The target is a PucR family transcriptional regulator from Streptomyces, possibly a single domain of it.

Target sequence: MDWVAAGIADQDVLHRAATSAHPLLRRAAARSPHLPPDLLRLLAEDADVLVRTHLAVYHPDTPEEVLMSVCARLGGTFSAWMATGHHRFPREGLAARFADHPDGIYRLLAVRDPAAGPDLIERLSHDPDVWTRQAAARDPRLPLPRLPAALALPELASSAGANPALPPGVMAVVMDEAGVPA

Starting minibinder: MTKEELIKLFKEDIEAFFKYVGKLQRSGKSVYDILSEDELDKIFEEAKKDPEKKKKVPPPGELFFN

Predicted complex (target, then binder):
Amino acid sequence: MDWVAAGIADQDVLHRAATSAHPLLRRAAARSPHLPPDLLRLLAEDADVLVRTHLAVYHPDTPEEVLMSVCARLGGTFSAWMATGHHRFPREGLAARFADHPDGIYRLLAVRDPAAGPDLIERLSHDPDVWTRQAAARDPRLPLPRLPAALALPELASSAGANPALPPGVMAVVMDEAGVPA
Amino acid sequence: MTKEELIKLFKEDIEAFFKYVGKLQRSGKSVYDILSEDELDKIFEEAKKDPEKKKKVPPPGELFFN
Repeated sequence: MDWVAAGIADQDVLHRAATSAHPLLRRAAARSPHLPPDLLRLLAEDADVLVRTHLAVYHPDTPEEVLMSVCARLGGTFSAWMATGHHRFPREGLAARFADHPDGIYRLLAVRDPAAGPDLIERLSHDPDVWTRQAAARDPRLPLPRLPAALALPELASSAGANPALPPGVMAVVMDEAGVPA
Repeated sequence: MTKEELIKLFKEDIEAFFKYVGKLQRSGKSVYDILSEDELDKIFEEAKKDPEKKKKVPPPGELFFN
């Protein structure tokens, strides 16, 4: 209900905005939950990536191809960053596409892939990018030997402490290792 | 929440700022009704450039699935 109030509701205004030569008007139309199917299909093929990105943020049925296209702008815009949170955002294949990407925000997407193995998750727990390290630290696929070190690091401690795979005895293992004779 | 209040929230408590943005999205509301695209892109860039601020920005998926 309140989401509707945020977007263009008048169908004549919506149609004119969606077919405008001006990309800012098309972006405003793309934000509308009232888009009829024909305008959704039109804007999904729009040349302006931000038009497609606004669909990805605000429309529940956005095609997966459009959702993936937002990755082209992920490091540069707030809207692209928000759109990767879409409930339909693809998870399959993300590790193959992004695990070695030069920008850490894309490597973060690799953690979302259910096919990502424990070796990759451990690697990403050491990533230069703090978002990527935190995502890996809280992931249940993280190999257990990594957890004590992650718990000791201020920037990872909260994420590692929230890891569903954290066993009750992990602190005992950490204490045993720290107690190695001096 | 007004534009001025939201900008102040970002400056004082980045975690609360992003939680509010996520609340708007989960409620079907738009942060673009409060802040312009340019203002949001500036806020996002500012948060990404400063390591201490970046640590407090939630990963994208957390805004919509938590």

Every structure and binding outcome described here is computed, and none has been measured.

Following L63→F in helix 5, the binder is predicted to hold the target about as tightly as the starting design, which remains the incumbent. Leucine and phenylalanine both rest against target W81. Binder P58 picks up contact with that tryptophan while binder F64 leaves target M82, so the larger ring seems to redistribute contacts without a net gain.

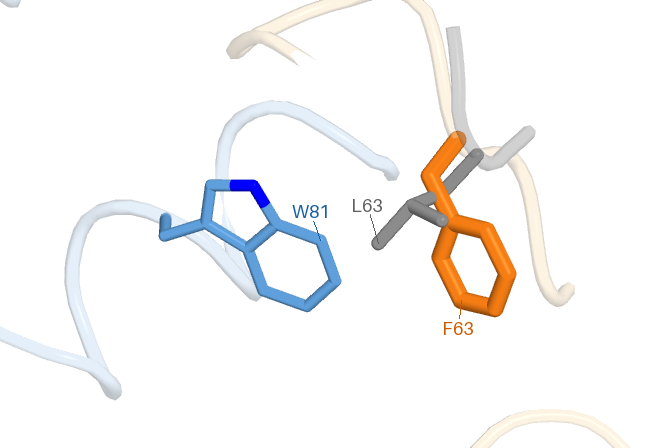
L63→F beside target W81, with the old side chain in gray, the new one in orange and the target in blue. Dashes in these pictures mark polar contacts in a single prediction; the description keeps to bonds found in a majority of the models.

The Q25→H mutant, in helix 2, is expected to bind on par with the incumbent. Histidine keeps glutamine's hydrogen bond to the backbone of target V57 and adds packing against target V57 and Y58. Binder S30 stops leaning on target Y58, which may cancel the benefit, and the substitution is not adopted.

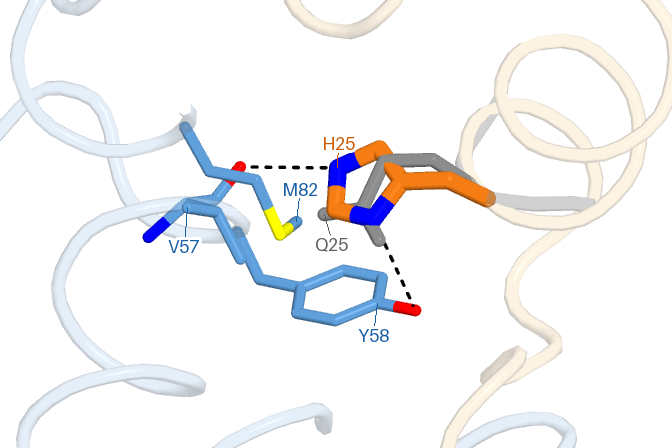
Q25→H with target V57, Y58 and M82, the old binder laid onto the new pose.

Against the incumbent, the P60→I mutant loses on predicted affinity. The proline in helix 5 sits against target W81, and isoleucine keeps that contact while also reaching target T84 and L108. The contacts do not explain the loss, though proline's rigid backbone may help shape this short helix.

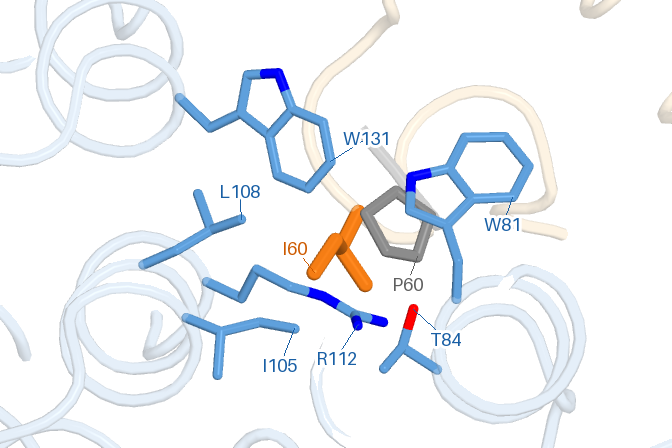
P60→I among target residues including W81, T84 and L108.

Following F44→V in helix 3, the binder is expected to bind less tightly. Phenylalanine spans target T77, F78, W81 and W131, whereas valine reaches only F78 and W81. A small branched side chain probably leaves this largely aromatic patch underfilled, and valine is also less suited to a helix.

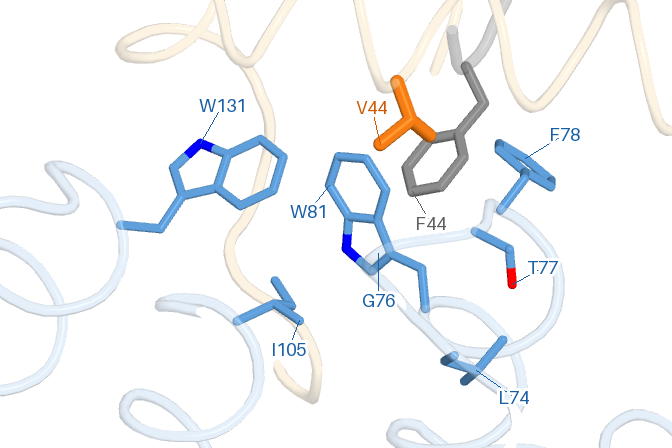
F44→V facing target T77, F78, W81, W131 and their neighbours.

The E62→Q mutant is predicted to show weaker binding than the incumbent. From helix 5, glutamate forms a salt bridge with target R138, while glutamine, similar in size but neutral, finds no lasting partner. The missing charge is the likely cause, and new contacts from binder P58 and P60 do not make up for it.

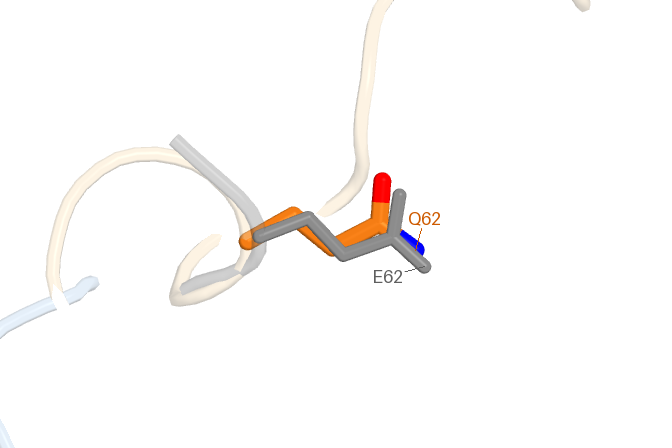
E62→Q with the old binder laid onto the new pose and no target residue near enough to draw.

Against the incumbent, the D33→I mutant loses heavily on predicted affinity. This loop aspartate has no steady contact with the target, yet with isoleucine the binder cannot be placed with confidence. The contacts offer no explanation, but the loop may need a polar or acidic residue here.

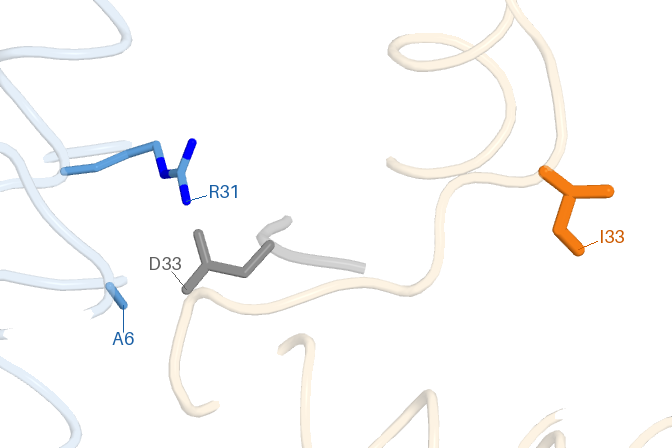
D33→I near target A6 and R31, the mutant laid onto the earlier design's pose.

Following V57→Y in the loop before helix 5, the binder is predicted to hold the target less tightly. Valine touches target W81 and W131, and its backbone hydrogen-bonds to W131. Tyrosine preserves the W131 interactions but gives up W81, suggesting that its rigid ring cannot settle against both tryptophans.

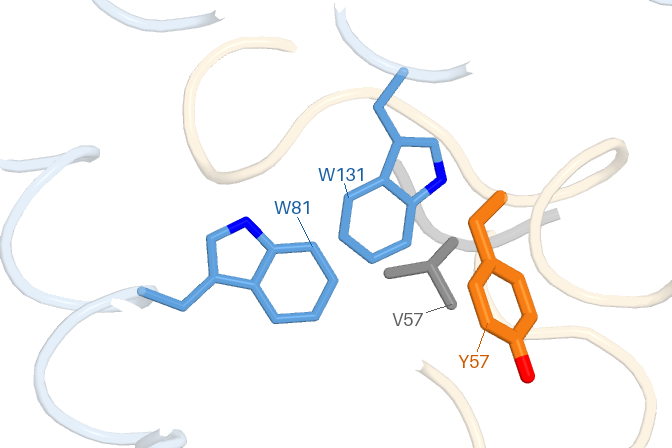
Binder V57→Y with target W81 and W131.

The V57→M mutant is expected to bind about as well as the incumbent. Flexible and hydrophobic, methionine retains both target tryptophans and the backbone hydrogen bond, which may be why it is tolerated. Binder Y32 and E37 gain contact with target H54, but binder F44 loses target W131. Valine stays.

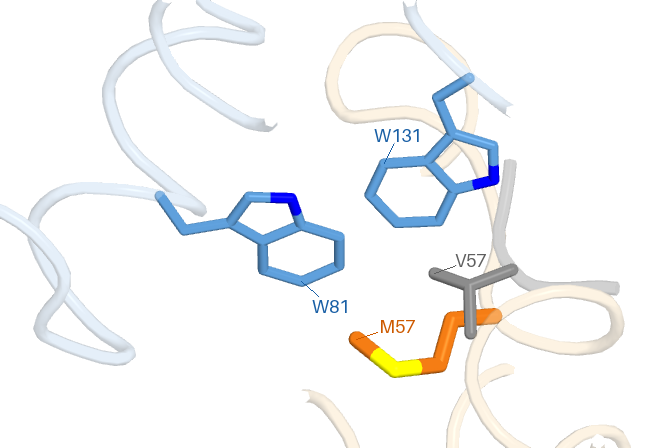
Binder V57→M with target W81 and W131.

Against the incumbent, the K48→A mutant loses on computed affinity. The helix 3 lysine lies against target W131, and alanine has no steady contact at all. Lysine's long hydrocarbon stem can cover an indole ring, so the loss of reach probably matters.

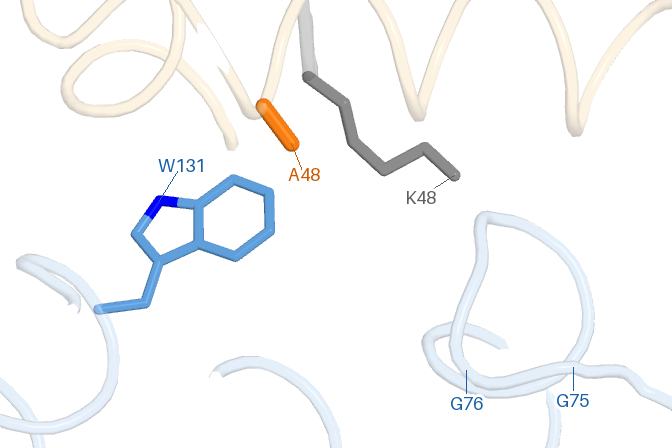
K48→A near target G75, G76 and W131.

Following Y32→H, in the loop between helices 2 and 3, the binder is predicted to bind more tightly. Tyrosine leans on target Y58 and hydrogen-bonds to target S79. Histidine keeps the S79 bond but settles against target V57 and F78, while binder D33 gains a hydrogen bond to target Y58. The smaller polar ring may let the loop seat more closely. This mutant becomes the incumbent.

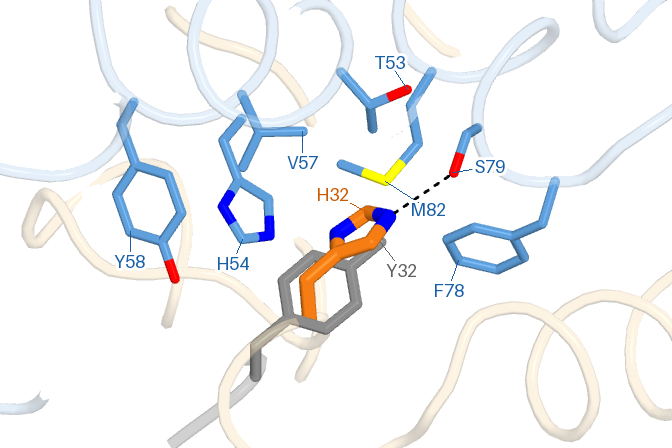
Y32→H among target residues including V57, Y58, F78 and S79.

The F44→V mutant, now made alongside H32, is expected to show far weaker binding than the incumbent. Phenylalanine here covers target G76, T77, F78, W81 and W131, and valine again keeps only F78 and W81. Binder Q25 also loses its hydrogen bond to the target backbone. A loss in both backgrounds suggests that position 44 needs a large side chain.

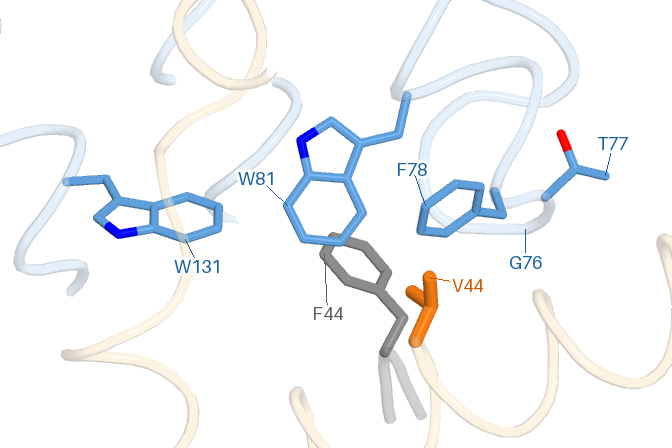
F44→V in the H32 background, with target G76, T77, F78, W81 and W131.

Against the incumbent, the L40→G mutant loses by a wide margin on predicted affinity. Leucine in helix 3 presses against target F78, and with glycine no reliable binding arrangement emerges. Removing the side chain probably both uncovers F78 and loosens the helix that carries binder F44.

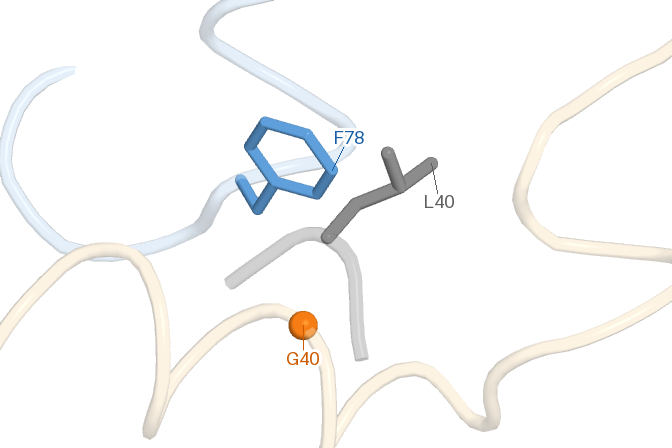
L40→G beside target F78.

Following H32→M, the binder is expected to bind less tightly. Methionine touches target H54, V57, S79 and M82, but lacks histidine's contact with target F78 and its hydrogen bond to S79. Tyrosine and histidine both make that bond, so hydrophobic contact alone seems a poor replacement for a well-fitting polar ring.

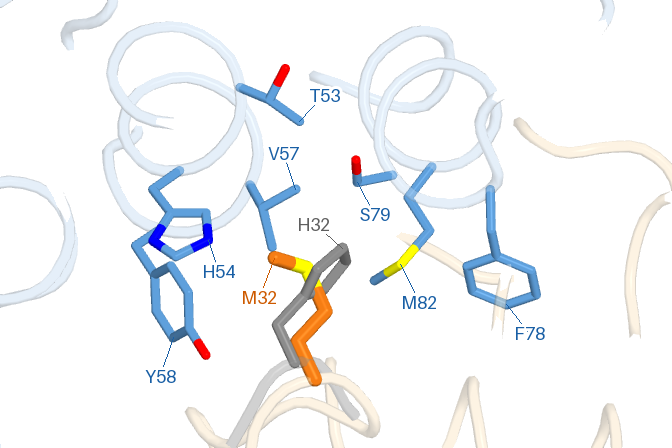
H32→M among target residues including H54, V57, F78, S79 and M82.

The D33→E mutant is predicted to show stronger binding than the incumbent. With H32 in place, aspartate forms a salt bridge with target R31 and a hydrogen bond with target Y58. Glutamate keeps the salt bridge and trades Y58 for target A5, while binder Q25 and S30 gain contacts with Y58. The extra methylene may let the charges pair with the loop in a more comfortable position. The new incumbent carries H32 and E33.

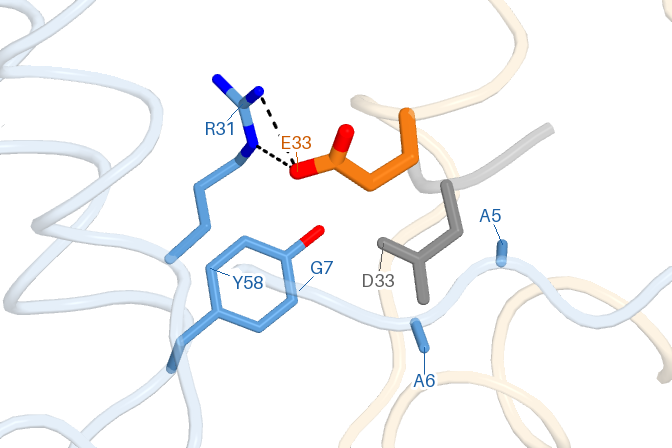
D33→E with target A5, A6, G7, R31 and Y58.

Against this incumbent, the Q25→H mutant wins on predicted affinity. Histidine preserves glutamine's hydrogen bond to the backbone of target V57 and its contact with target Y58, and its ring also lies against target V57 and M82. Binder P60 gains target G85. The same substitution only tied in the starting design, so its value appears to depend on the altered loop at 32 and 33. H25 is carried forward.

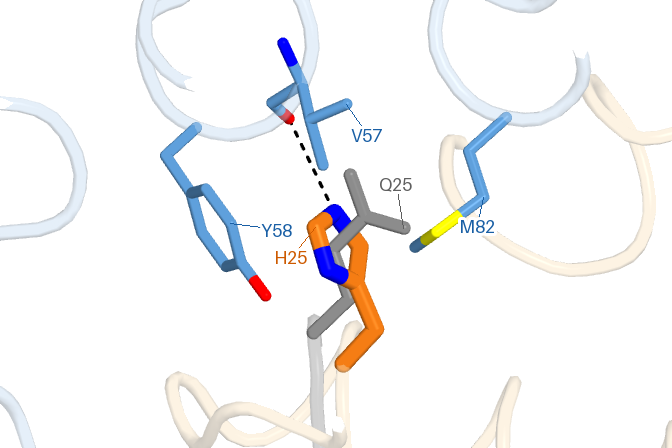
Q25→H in the H32 and E33 background, with target V57, Y58 and M82.

Following E37→Y in helix 3, the binder is predicted to bind far less tightly. Glutamate touches target L50 and hydrogen-bonds to target H54 and S79. Tyrosine engages only H54, and binder H32 loses its packing against target R31 and H54. The bulky ring probably cannot bridge these polar partners as a carboxylate does, and may crowd the neighbouring loop.

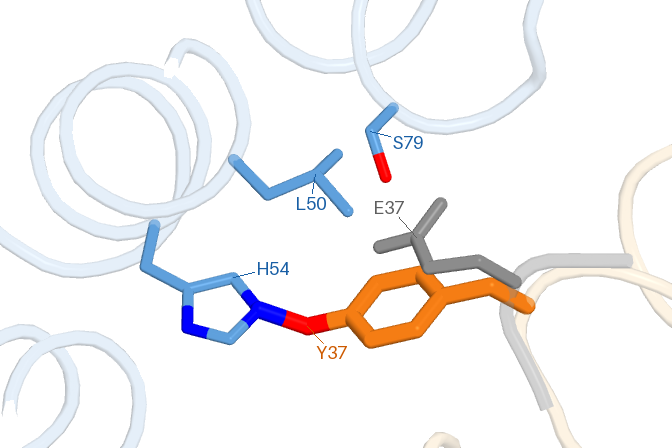
E37→Y with target L50, H54 and S79.

The P58→I mutant is expected to show much weaker binding than the incumbent. This loop proline only grazes target W81, and isoleucine only brushes target W81 and W131, so direct contacts explain little. Elsewhere, binder H25 loses target M82, and binder F64 and F65 change partners. Proline may hold the loop in a shape that positions helix 5.

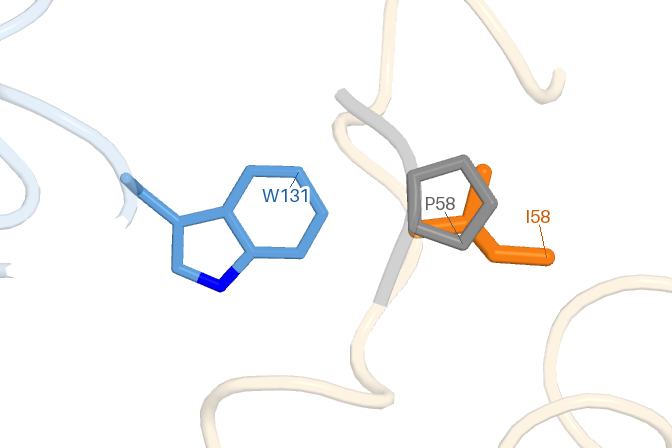
P58→I near target W131.

Against the incumbent, the G28→F mutant loses heavily on modelled affinity. Glycine, in the loop after helix 2, makes only glancing contact with target A6, and phenylalanine finds no stable partner. The binder shifts on the target, with its F18, H25 and H32 losing target F78, M82 and H54 respectively. The turn may need backbone angles that suit glycine, or lack room for a ring.

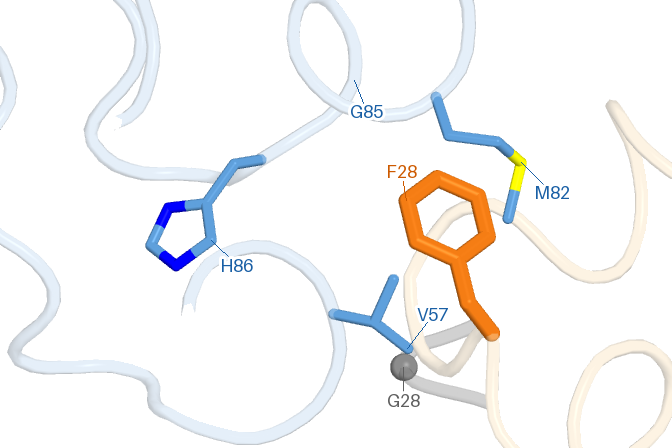
G28→F with target V57, M82, G85 and H86, the old binder laid onto the new pose.

The best design overall combines Y32→H, D33→E and Q25→H. It is predicted to bind far better than the starting design, and its interface is modelled with confidence.

Final sequence: MTKEELIKLFKEDIEAFFKYVGKLHRSGKSVHEILSEDELDKIFEEAKKDPEKKKKVPPPGELFFN

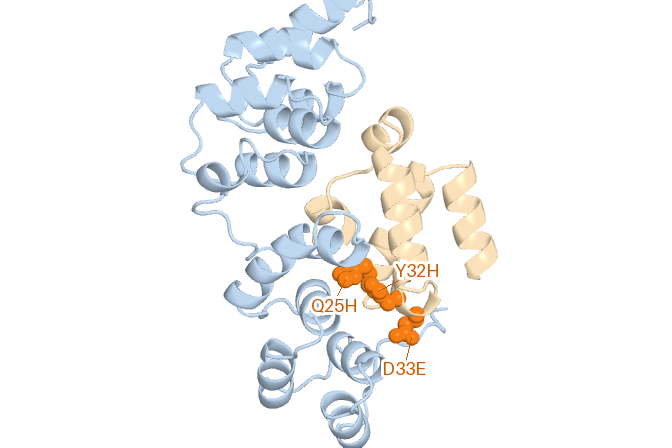
The whole final complex, with the target in pale blue, the binder in pale orange and the side chains changed from the start as orange spheres.

The predictions favor a binder that covers the target's aromatic F78, W81 and W131 with substantial nonpolar surface. On the binder, that means a large ring at 44, leucine at 40, a long side chain such as lysine at 48, and valine or methionine at 57 to touch both tryptophans. Position 63 accepts leucine or phenylalanine.

Around target H54, V57, Y58 and S79, they favor side chains that both pack and hydrogen-bond: histidine at binder position 32, glutamate at 37, and histidine at 25 once H32 and E33 are present. Acidic residues are preferred opposite the target's arginines, with binder E33 facing R31 and, as tested in the starting design, binder E62 facing R138.

They disfavor shrinking binder positions 40, 44 or 48, removing the charge at 33 or 62, putting methionine at 32, and placing tyrosine at 37 or 57. They also favor keeping binder G28, P58 and P60, which probably matter more for backbone shape than for what they touch.